Recognition of a U-box domain-containing protein by an antibody Fv

The target was a U-box domain-containing protein from Pentapetalae: MSELIFCLLAQLCSCADGRAQFLAHSGGMAVVSKRILRVSAVVDDRAVHIFGLIAKFSATKEVLHEMLKVGAVSKLCMVLQADCAKYLKDKVREMLRMHASAWNNSPCIQVYLLTRYPMLQF

The starting Fv, numbered sequentially along each chain, was: VH: EVQLLESGGDLIQPGGSLRLSCAASGVTVDDYDMSWVRQAPGKGLEWVSIISTIGSTYYADSVKGRFTISRDNSKNTLYLQMHSLRAEDTAVYYCARNEGLLAMDVWGKGTTVTVSS VL: DIVMTQSPSFLSASVGDRVTITCRASQGIGLFFAWYQQKPGKAPKLLIQAVSRLQSGVPSRFSGSGSGTEFTLTISSLQPEDFATYYCQQNLGFLFTFGQGTKVEIK

The two are predicted to dock like this:
Amino acid sequence: MSELIFCLLAQLCSCADGRAQFLAHSGGMAVVSKRILRVSAVVDDRAVHIFGLIAKFSATKEVLHEMLKVGAVSKLCMVLQADCAKYLKDKVREMLRMHASAWNNSPCIQVYLLTRYPMLQF
Amino acid sequence: EVQLLESGGDLIQPGGSLRLSCAASGVTVDDYDMSWVRQAPGKGLEWVSIISTIGSTYYADSVKGRFTISRDNSKNTLYLQMHSLRAEDTAVYYCARNEGLLAMDVWGKGTTVTVSS
Amino acid sequence: DIVMTQSPSFLSASVGDRVTITCRASQGIGLFFAWYQQKPGKAPKLLIQAVSRLQSGVPSRFSGSGSGTEFTLTISSLQPEDFATYYCQQNLGFLFTFGQGTKVEIK
């Protein structure tokens, strides 16, 4: 059930109008954020994809601040520490790196720095 | 051991096109962010472009719209496609592996591009 | 663009000297900072990343420090093989910039 809803939300966010409607809803990012690491690997994948689209195409100062406020940035950092697929962690690292200056006051940027390095070398 | 080997540098006229290659060994190119860096004769280092592990591409303003970074995982090779070349693009071009906090820990030997009439 | 400014651009020193090169960023860059060494005719070599983390195989006479916008490379006892040009780099985000370089000559 949740997996299908997140697939639909990800499709909605893949176009500019759908993403704008999702962001206009005050609870949307909070709901997506809360489900990360709580439901399934499919939900994690789709949630990270949704935030990835937002970070790439809709990253105003207000949106980036809202991601901090709802705990999305903290959840993304938890993905780096969790037993998640490499490709998912790579998406999260890129997001955190892309907006590191906007989120530099968040304690999870410190976690990103520590867990990325040297943990990603084999 | 990880090794990077650039090729494809040449003498070319302004407005011309050239494709640089960077063959990798001891590493899979899509496992790391990969960069191109250039150095004009007698000058300092200038970062040119990066491709991330998820395929996102970024460019220095001086080359945006004219250069395209790409990779072919089946050939384990990084590319830099250059168009509308100018005299100021004359440089040694290095490929580099980004690691850790995206510092460039492995470099190739460089390939020379000369843009001259 | 984050501008990286090195000081000095050129220095001459004797073997055994303590050498200090500074680099200033036009805005705060956190830990996203590295030092490179380049010898004539060679590719650059990473010395230090994350401000102070020495790369494997780099002699312990090299050290890095700094925070915010001010960063320093120190060579505690200059050796003949340290004749090179040194570059600082910011790597915050995905749009990197290098300092202009500091050429170190050994007397």

Nothing was measured: all structures and outcomes came from computational prediction.

The first trial introduced VH p.Ser52Arg in CDR-H2, where the serine formed a hydrogen bond with target Glu94. The predicted consequence for complex formation was a large loss, and the starting design remained the running best. The variant could not be placed reliably on the target. Although arginine complements glutamate in charge, it was probably too long for a site suited to a short hydroxyl side chain.

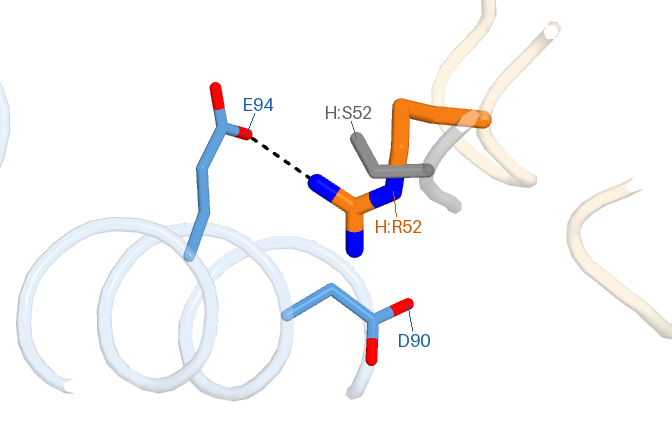
VH p.Ser52Arg near target Asp90 and Glu94, with the old side chain in gray, the new one in orange and target residues in blue. The close-ups each come from a single predicted structure, whose polar contacts are dashed; the text counts only contacts that most of the models share.

The second trial combined VH p.Asp31Ser in CDR-H1 with VL p.Phe94Asn in CDR-L3. The aspartate grazed target Lys86, while the phenylalanine lay against target Glu94, Arg97 and Met98. Predicted affinity came out far behind the running best, and both mutations were dropped. No dependable binding arrangement emerged. Losing a charge near the lysine or losing nonpolar surface could each have contributed.

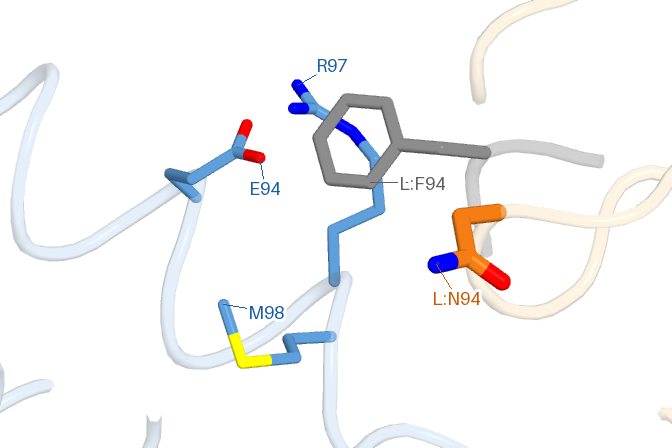
VL p.Phe94Asn beside target Glu94, Arg97 and Met98.

The third trial placed VH p.Gly100Arg in CDR-H3, at a glycine only marginally in contact with target Arg116 and Tyr117. In the model, the variant performed worse than the running best and was set aside. Its position on the target was uncertain. Arginine may have crowded the loop or been repelled by target Arg116.

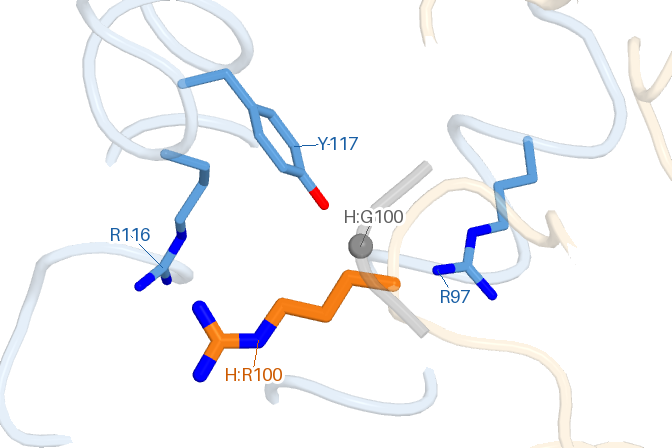
VH p.Gly100Arg with target Arg97, Arg116 and Tyr117.

The fourth trial paired VH p.Ile54Leu in CDR-H2 with VL p.Phe32Tyr in CDR-L1. The isoleucine rested on target Asp90, Lys91 and Glu94, and the phenylalanine on target Ala100, Tyr112 and Leu113. Taking on both brought a predicted improvement in binding, and this variant became the running best. Leucine kept the same three helical neighbors, while tyrosine met target Ala100 and Asn104. Leucine may have fitted the carbon-rich stems of the charged residues better, or tyrosine may have suited a partly polar site, but neither could be credited alone.

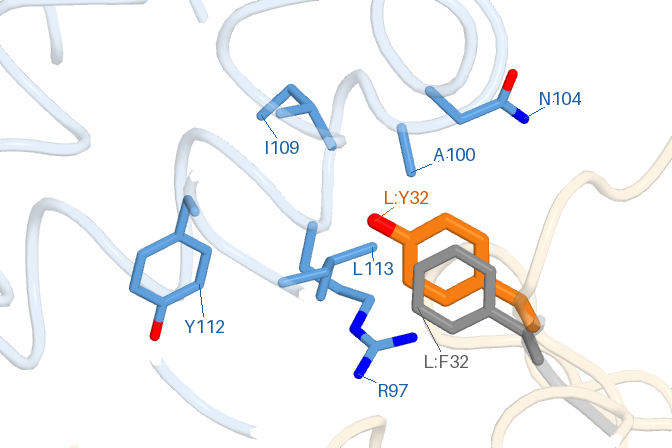
VL p.Phe32Tyr among target Arg97, Ala100, Asn104, Ile109, Tyr112 and Leu113.

The fifth trial tested VL p.Gly30Leu in CDR-L1, where the glycine just brushed target Asn104. Modelled engagement of the target persisted essentially unchanged, and the glycine was kept. The leucine touched target Asn104 and Phe122, and VL Leu31 reached target Leu120, but VL Tyr32 lost its contact with Asn104. The gains and the loss may have cancelled.

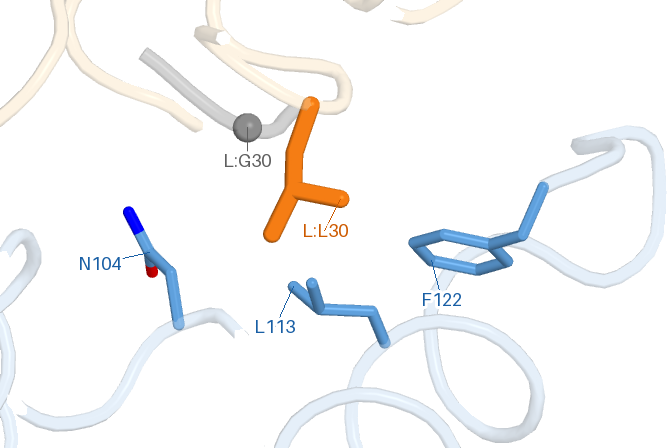
VL p.Gly30Leu with target Asn104, Leu113 and Phe122.

The sixth trial made VH p.Leu54Lys, replacing the leucine that covered target Asp90, Lys91 and Glu94. Predicted affinity decreased sharply relative to the running best, so leucine stayed. The model found no convincing complex. Despite the two nearby acids, the site seemed to prefer a branched hydrocarbon, perhaps because a charged amine was costly to bury beside target Lys91.

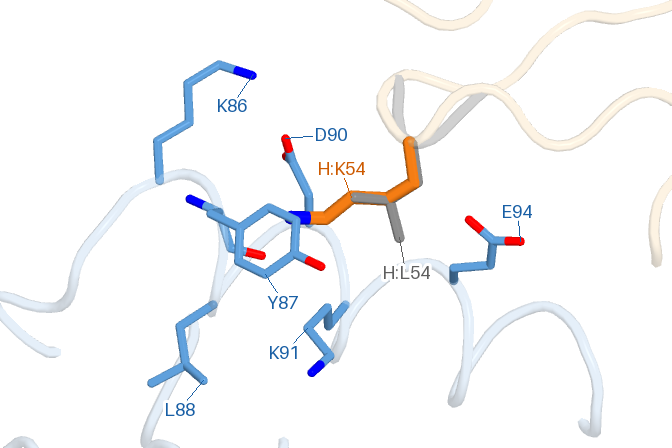
VH p.Leu54Lys laid onto the earlier design's pose, near target Tyr87, Asp90, Lys91 and Glu94.

The seventh trial joined VH p.Leu54Gly, at that same contact with target Asp90, Lys91 and Glu94, to VL p.Asn91Pro, at a CDR-L3 residue with no persistent target partner. The computed effect on complex formation was a large loss, and neither was retained. The Fv had no well-defined placement. Glycine removed the contacting side chain and proline could have distorted CDR-L3, so either might have been responsible.

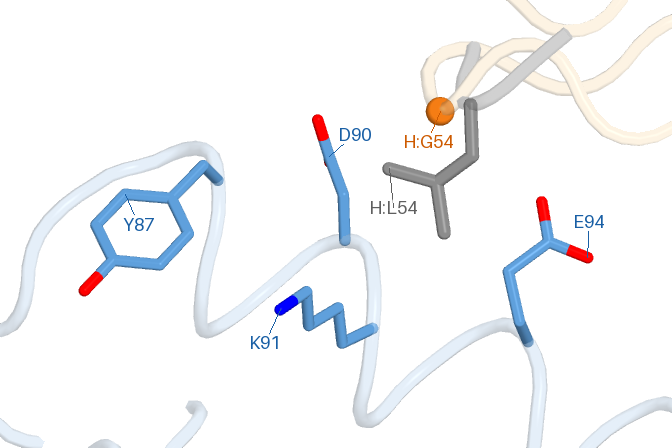
VH p.Leu54Gly facing target Tyr87, Asp90, Lys91 and Glu94.

The eighth trial brought together VL p.Ile29Asp in CDR-L1 and VL p.Asn91Tyr. The isoleucine made only glancing contact with target Asn104, and the asparagine had no regular partner on the target. Set against the running best, expected affinity came out far behind, and the pair was discarded. No reliable complex was obtained. The old contacts explained little, although a charge at VL 29 or a bulky ring at VL 91 might have disturbed the loops' internal packing.

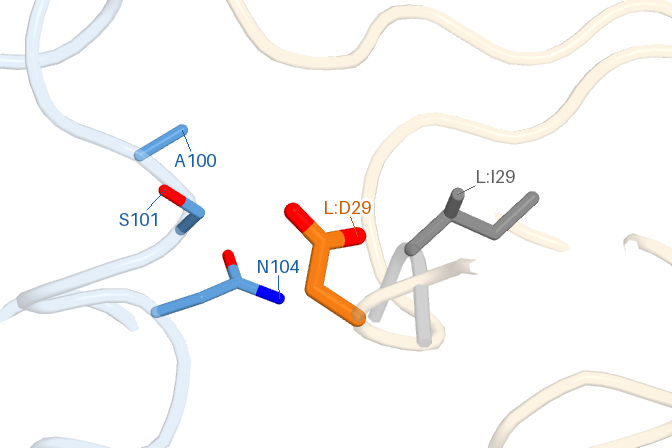
VL p.Ile29Asp near target Ala100, Ser101 and Asn104.

The ninth trial examined VH p.Leu101Tyr in CDR-H3, where the leucine sat against target Leu113 and Tyr117. The variant was predicted to perform worse than the running best and was not kept. The Fv shifted, leaving the tyrosine without a lasting target contact. VH Thr53 lost its hydrogen bond to target Asp90, and VL Tyr32 parted from target Ala100 and Asn104. The larger, more polar ring probably could not occupy the leucine's place.

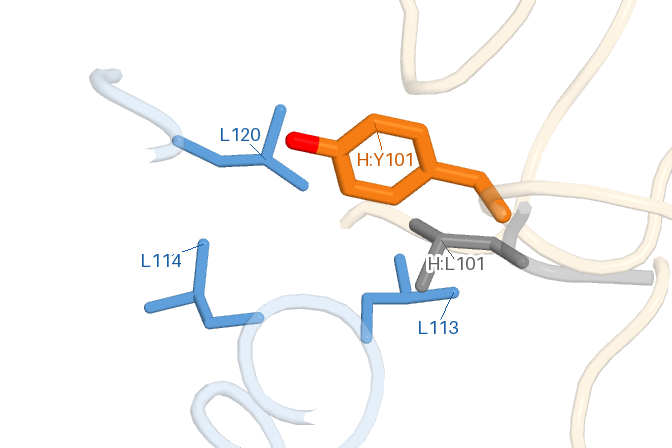
VH p.Leu101Tyr with target Leu113, Leu114 and Leu120, the old binder laid onto the new pose.

The tenth trial coupled VH p.Leu54Ala with the reversion VL p.Tyr32Phe. The leucine contacted target Asp90, Lys91 and Glu94, and the tyrosine target Ala100 and Asn104. Adopting both meant a large predicted loss of binding, and the running best stood. The variant's binding mode was unresolved. Since the starting design had formed a complex with phenylalanine, the shortened side chain at VH 54 was the likelier cause, though it was not tested alone.

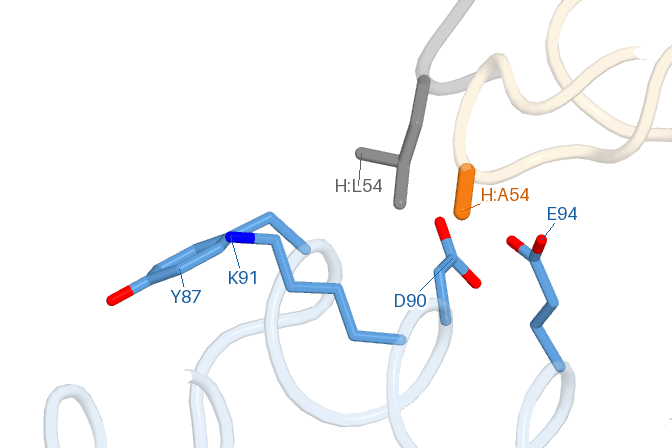
VH p.Leu54Ala opposite target Tyr87, Asp90, Lys91 and Glu94.

The eleventh trial introduced VL p.Phe94Thr, where the ring then leaned on target Glu94 and Arg97. Predicted engagement of the target intensified, making this the running best. Threonine retained only the Arg97 contact, but new contacts appeared elsewhere. The VH Asp30 backbone formed a hydrogen bond with target Lys86, VL Ala50 met target Leu113, and VL Arg53 bonded to the Leu113 backbone. The smaller residue may have let the Fv settle closer. Unlike the asparagine tried earlier in a pair, it also offered a methyl group for packing.

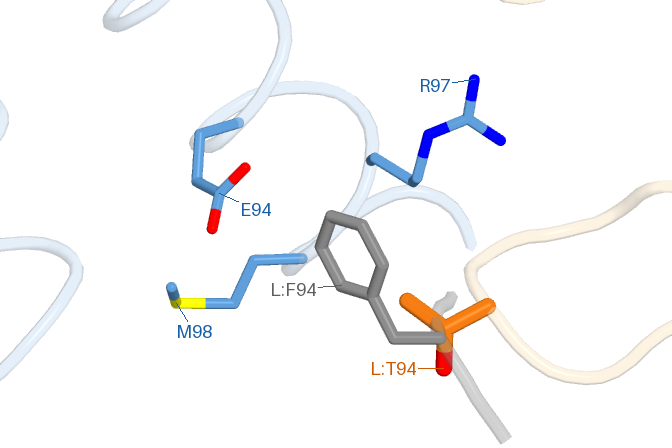
VL p.Phe94Thr beside target Glu94, Arg97 and Met98.

The twelfth trial made VH p.Asp33Phe in CDR-H1, at an aspartate that formed a salt bridge with target Arg97. Computed affinity fell steeply from that of the running best, and the aspartate was retained. The model gave no trustworthy arrangement. Phenylalanine probably both deprived the arginine of its countercharge and crowded it.

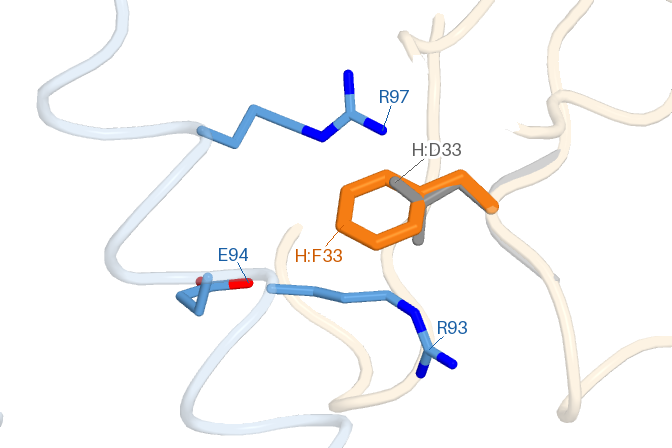
VH p.Asp33Phe laid onto the earlier design's pose, with target Arg93, Glu94 and Arg97.

The thirteenth trial tested VL p.Tyr32Trp, the tyrosine by then touching target Ala100, Asn104, Ile109 and Leu113. The predicted consequence for complex formation was a loss, so tyrosine stayed. Tryptophan preserved the three nonpolar contacts and formed a hydrogen bond with target Asn104, while VH Asp31 gained a salt bridge with target Lys86. These contacts did not explain the decline, though the larger ring may have fitted with some strain.

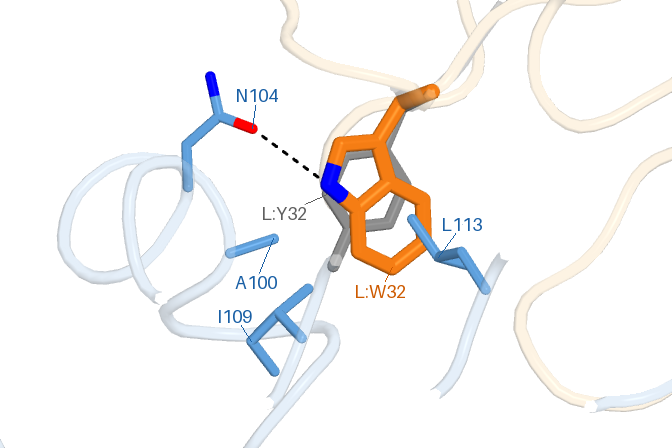
VL p.Tyr32Trp among target Ala100, Asn104, Ile109 and Leu113.

The fourteenth trial placed VH p.Ile50Met in CDR-H2, where the isoleucine scarcely reached target Arg97. Modelled affinity came out ahead, and the variant became the running best. Methionine lay properly against that arginine. Its longer, flexible side chain probably closed a gap that the branched isoleucine had left.

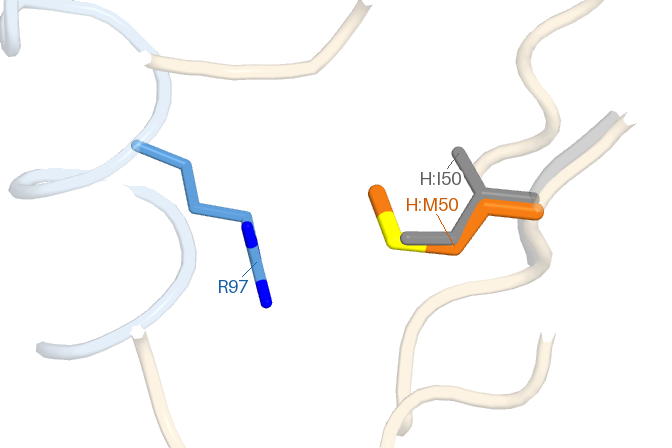
VH p.Ile50Met next to target Arg97.

The fifteenth trial examined VL p.Thr94Pro, replacing the threonine that rested against target Arg97. In the prediction, the variant performed worse than the running best, and threonine was kept. Proline made no sustained target contact, and the neighboring VL Gly93 lost its backbone hydrogen bond to Arg97. The rigid ring probably bent the loop away from the geometry that bond required.

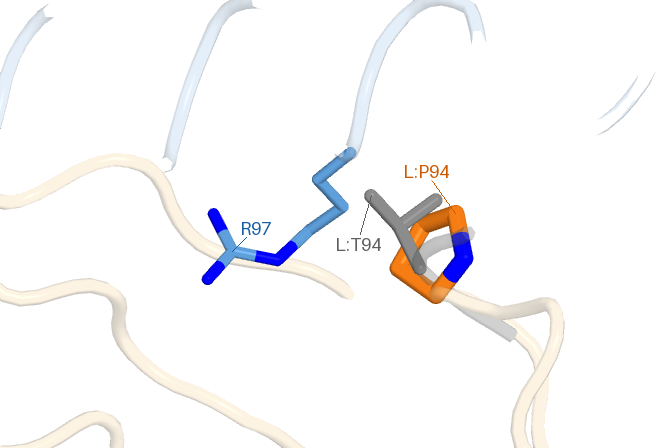
VL p.Thr94Pro next to target Arg97.

The overall best design carried VH p.Ile50Met, VH p.Ile54Leu, VL p.Phe32Tyr and VL p.Phe94Thr. It was predicted to bind far better than the starting design, through a confidently modelled interface.

Its sequence was: VH: EVQLLESGGDLIQPGGSLRLSCAASGVTVDDYDMSWVRQAPGKGLEWVSMISTLGSTYYADSVKGRFTISRDNSKNTLYLQMHSLRAEDTAVYYCARNEGLLAMDVWGKGTTVTVSS VL: DIVMTQSPSFLSASVGDRVTITCRASQGIGLYFAWYQQKPGKAPKLLIQAVSRLQSGVPSRFSGSGSGTEFTLTISSLQPEDFATYYCQQNLGTLFTFGQGTKVEIK

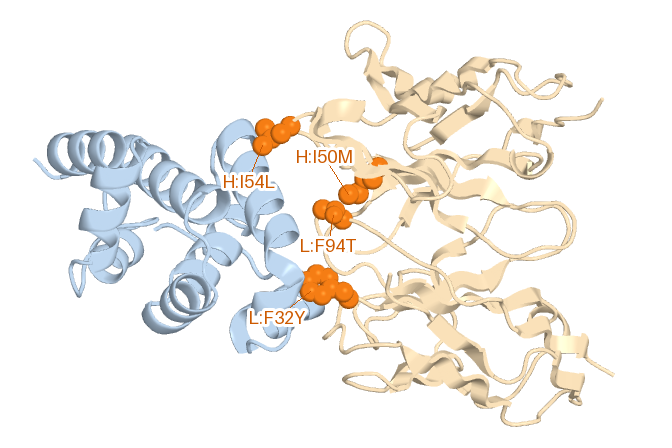
The final complex, with the target in pale blue, the Fv in pale orange and the side chains that differed from the start as orange spheres.

The predictions favored a binder that enclosed target Arg97: an acid at VH 33 for the salt bridge, backbone hydrogen bonds from VH Gly100 and VL Gly93, and close contact from VH Met50, VL Thr94 and VH Leu101, which had by then moved alongside it. Around target Asp90, Lys91 and Glu94, they favored leucine at VH 54, flanked by the short hydroxyl side chains of VH Ser52, Thr53 and Ser56. The largely nonpolar patch around target Ala100, Ile109, Leu113 and Leu114 suited tyrosine at VL 32, supported by VL Leu31, Ala50 and Leu92 and VH Leu102. VH Glu99 added a salt bridge to target Arg116.

The predictions argued against long basic side chains at VH 52, 54 and 100, aromatic rings at VH 33 and 101, tryptophan at VL 32 and proline at VL 94. Shrinking VH 54 also appeared unfavorable, though only in paired mutations. Overall, they favored close fit around the target's charged helical residues over added bulk or charge.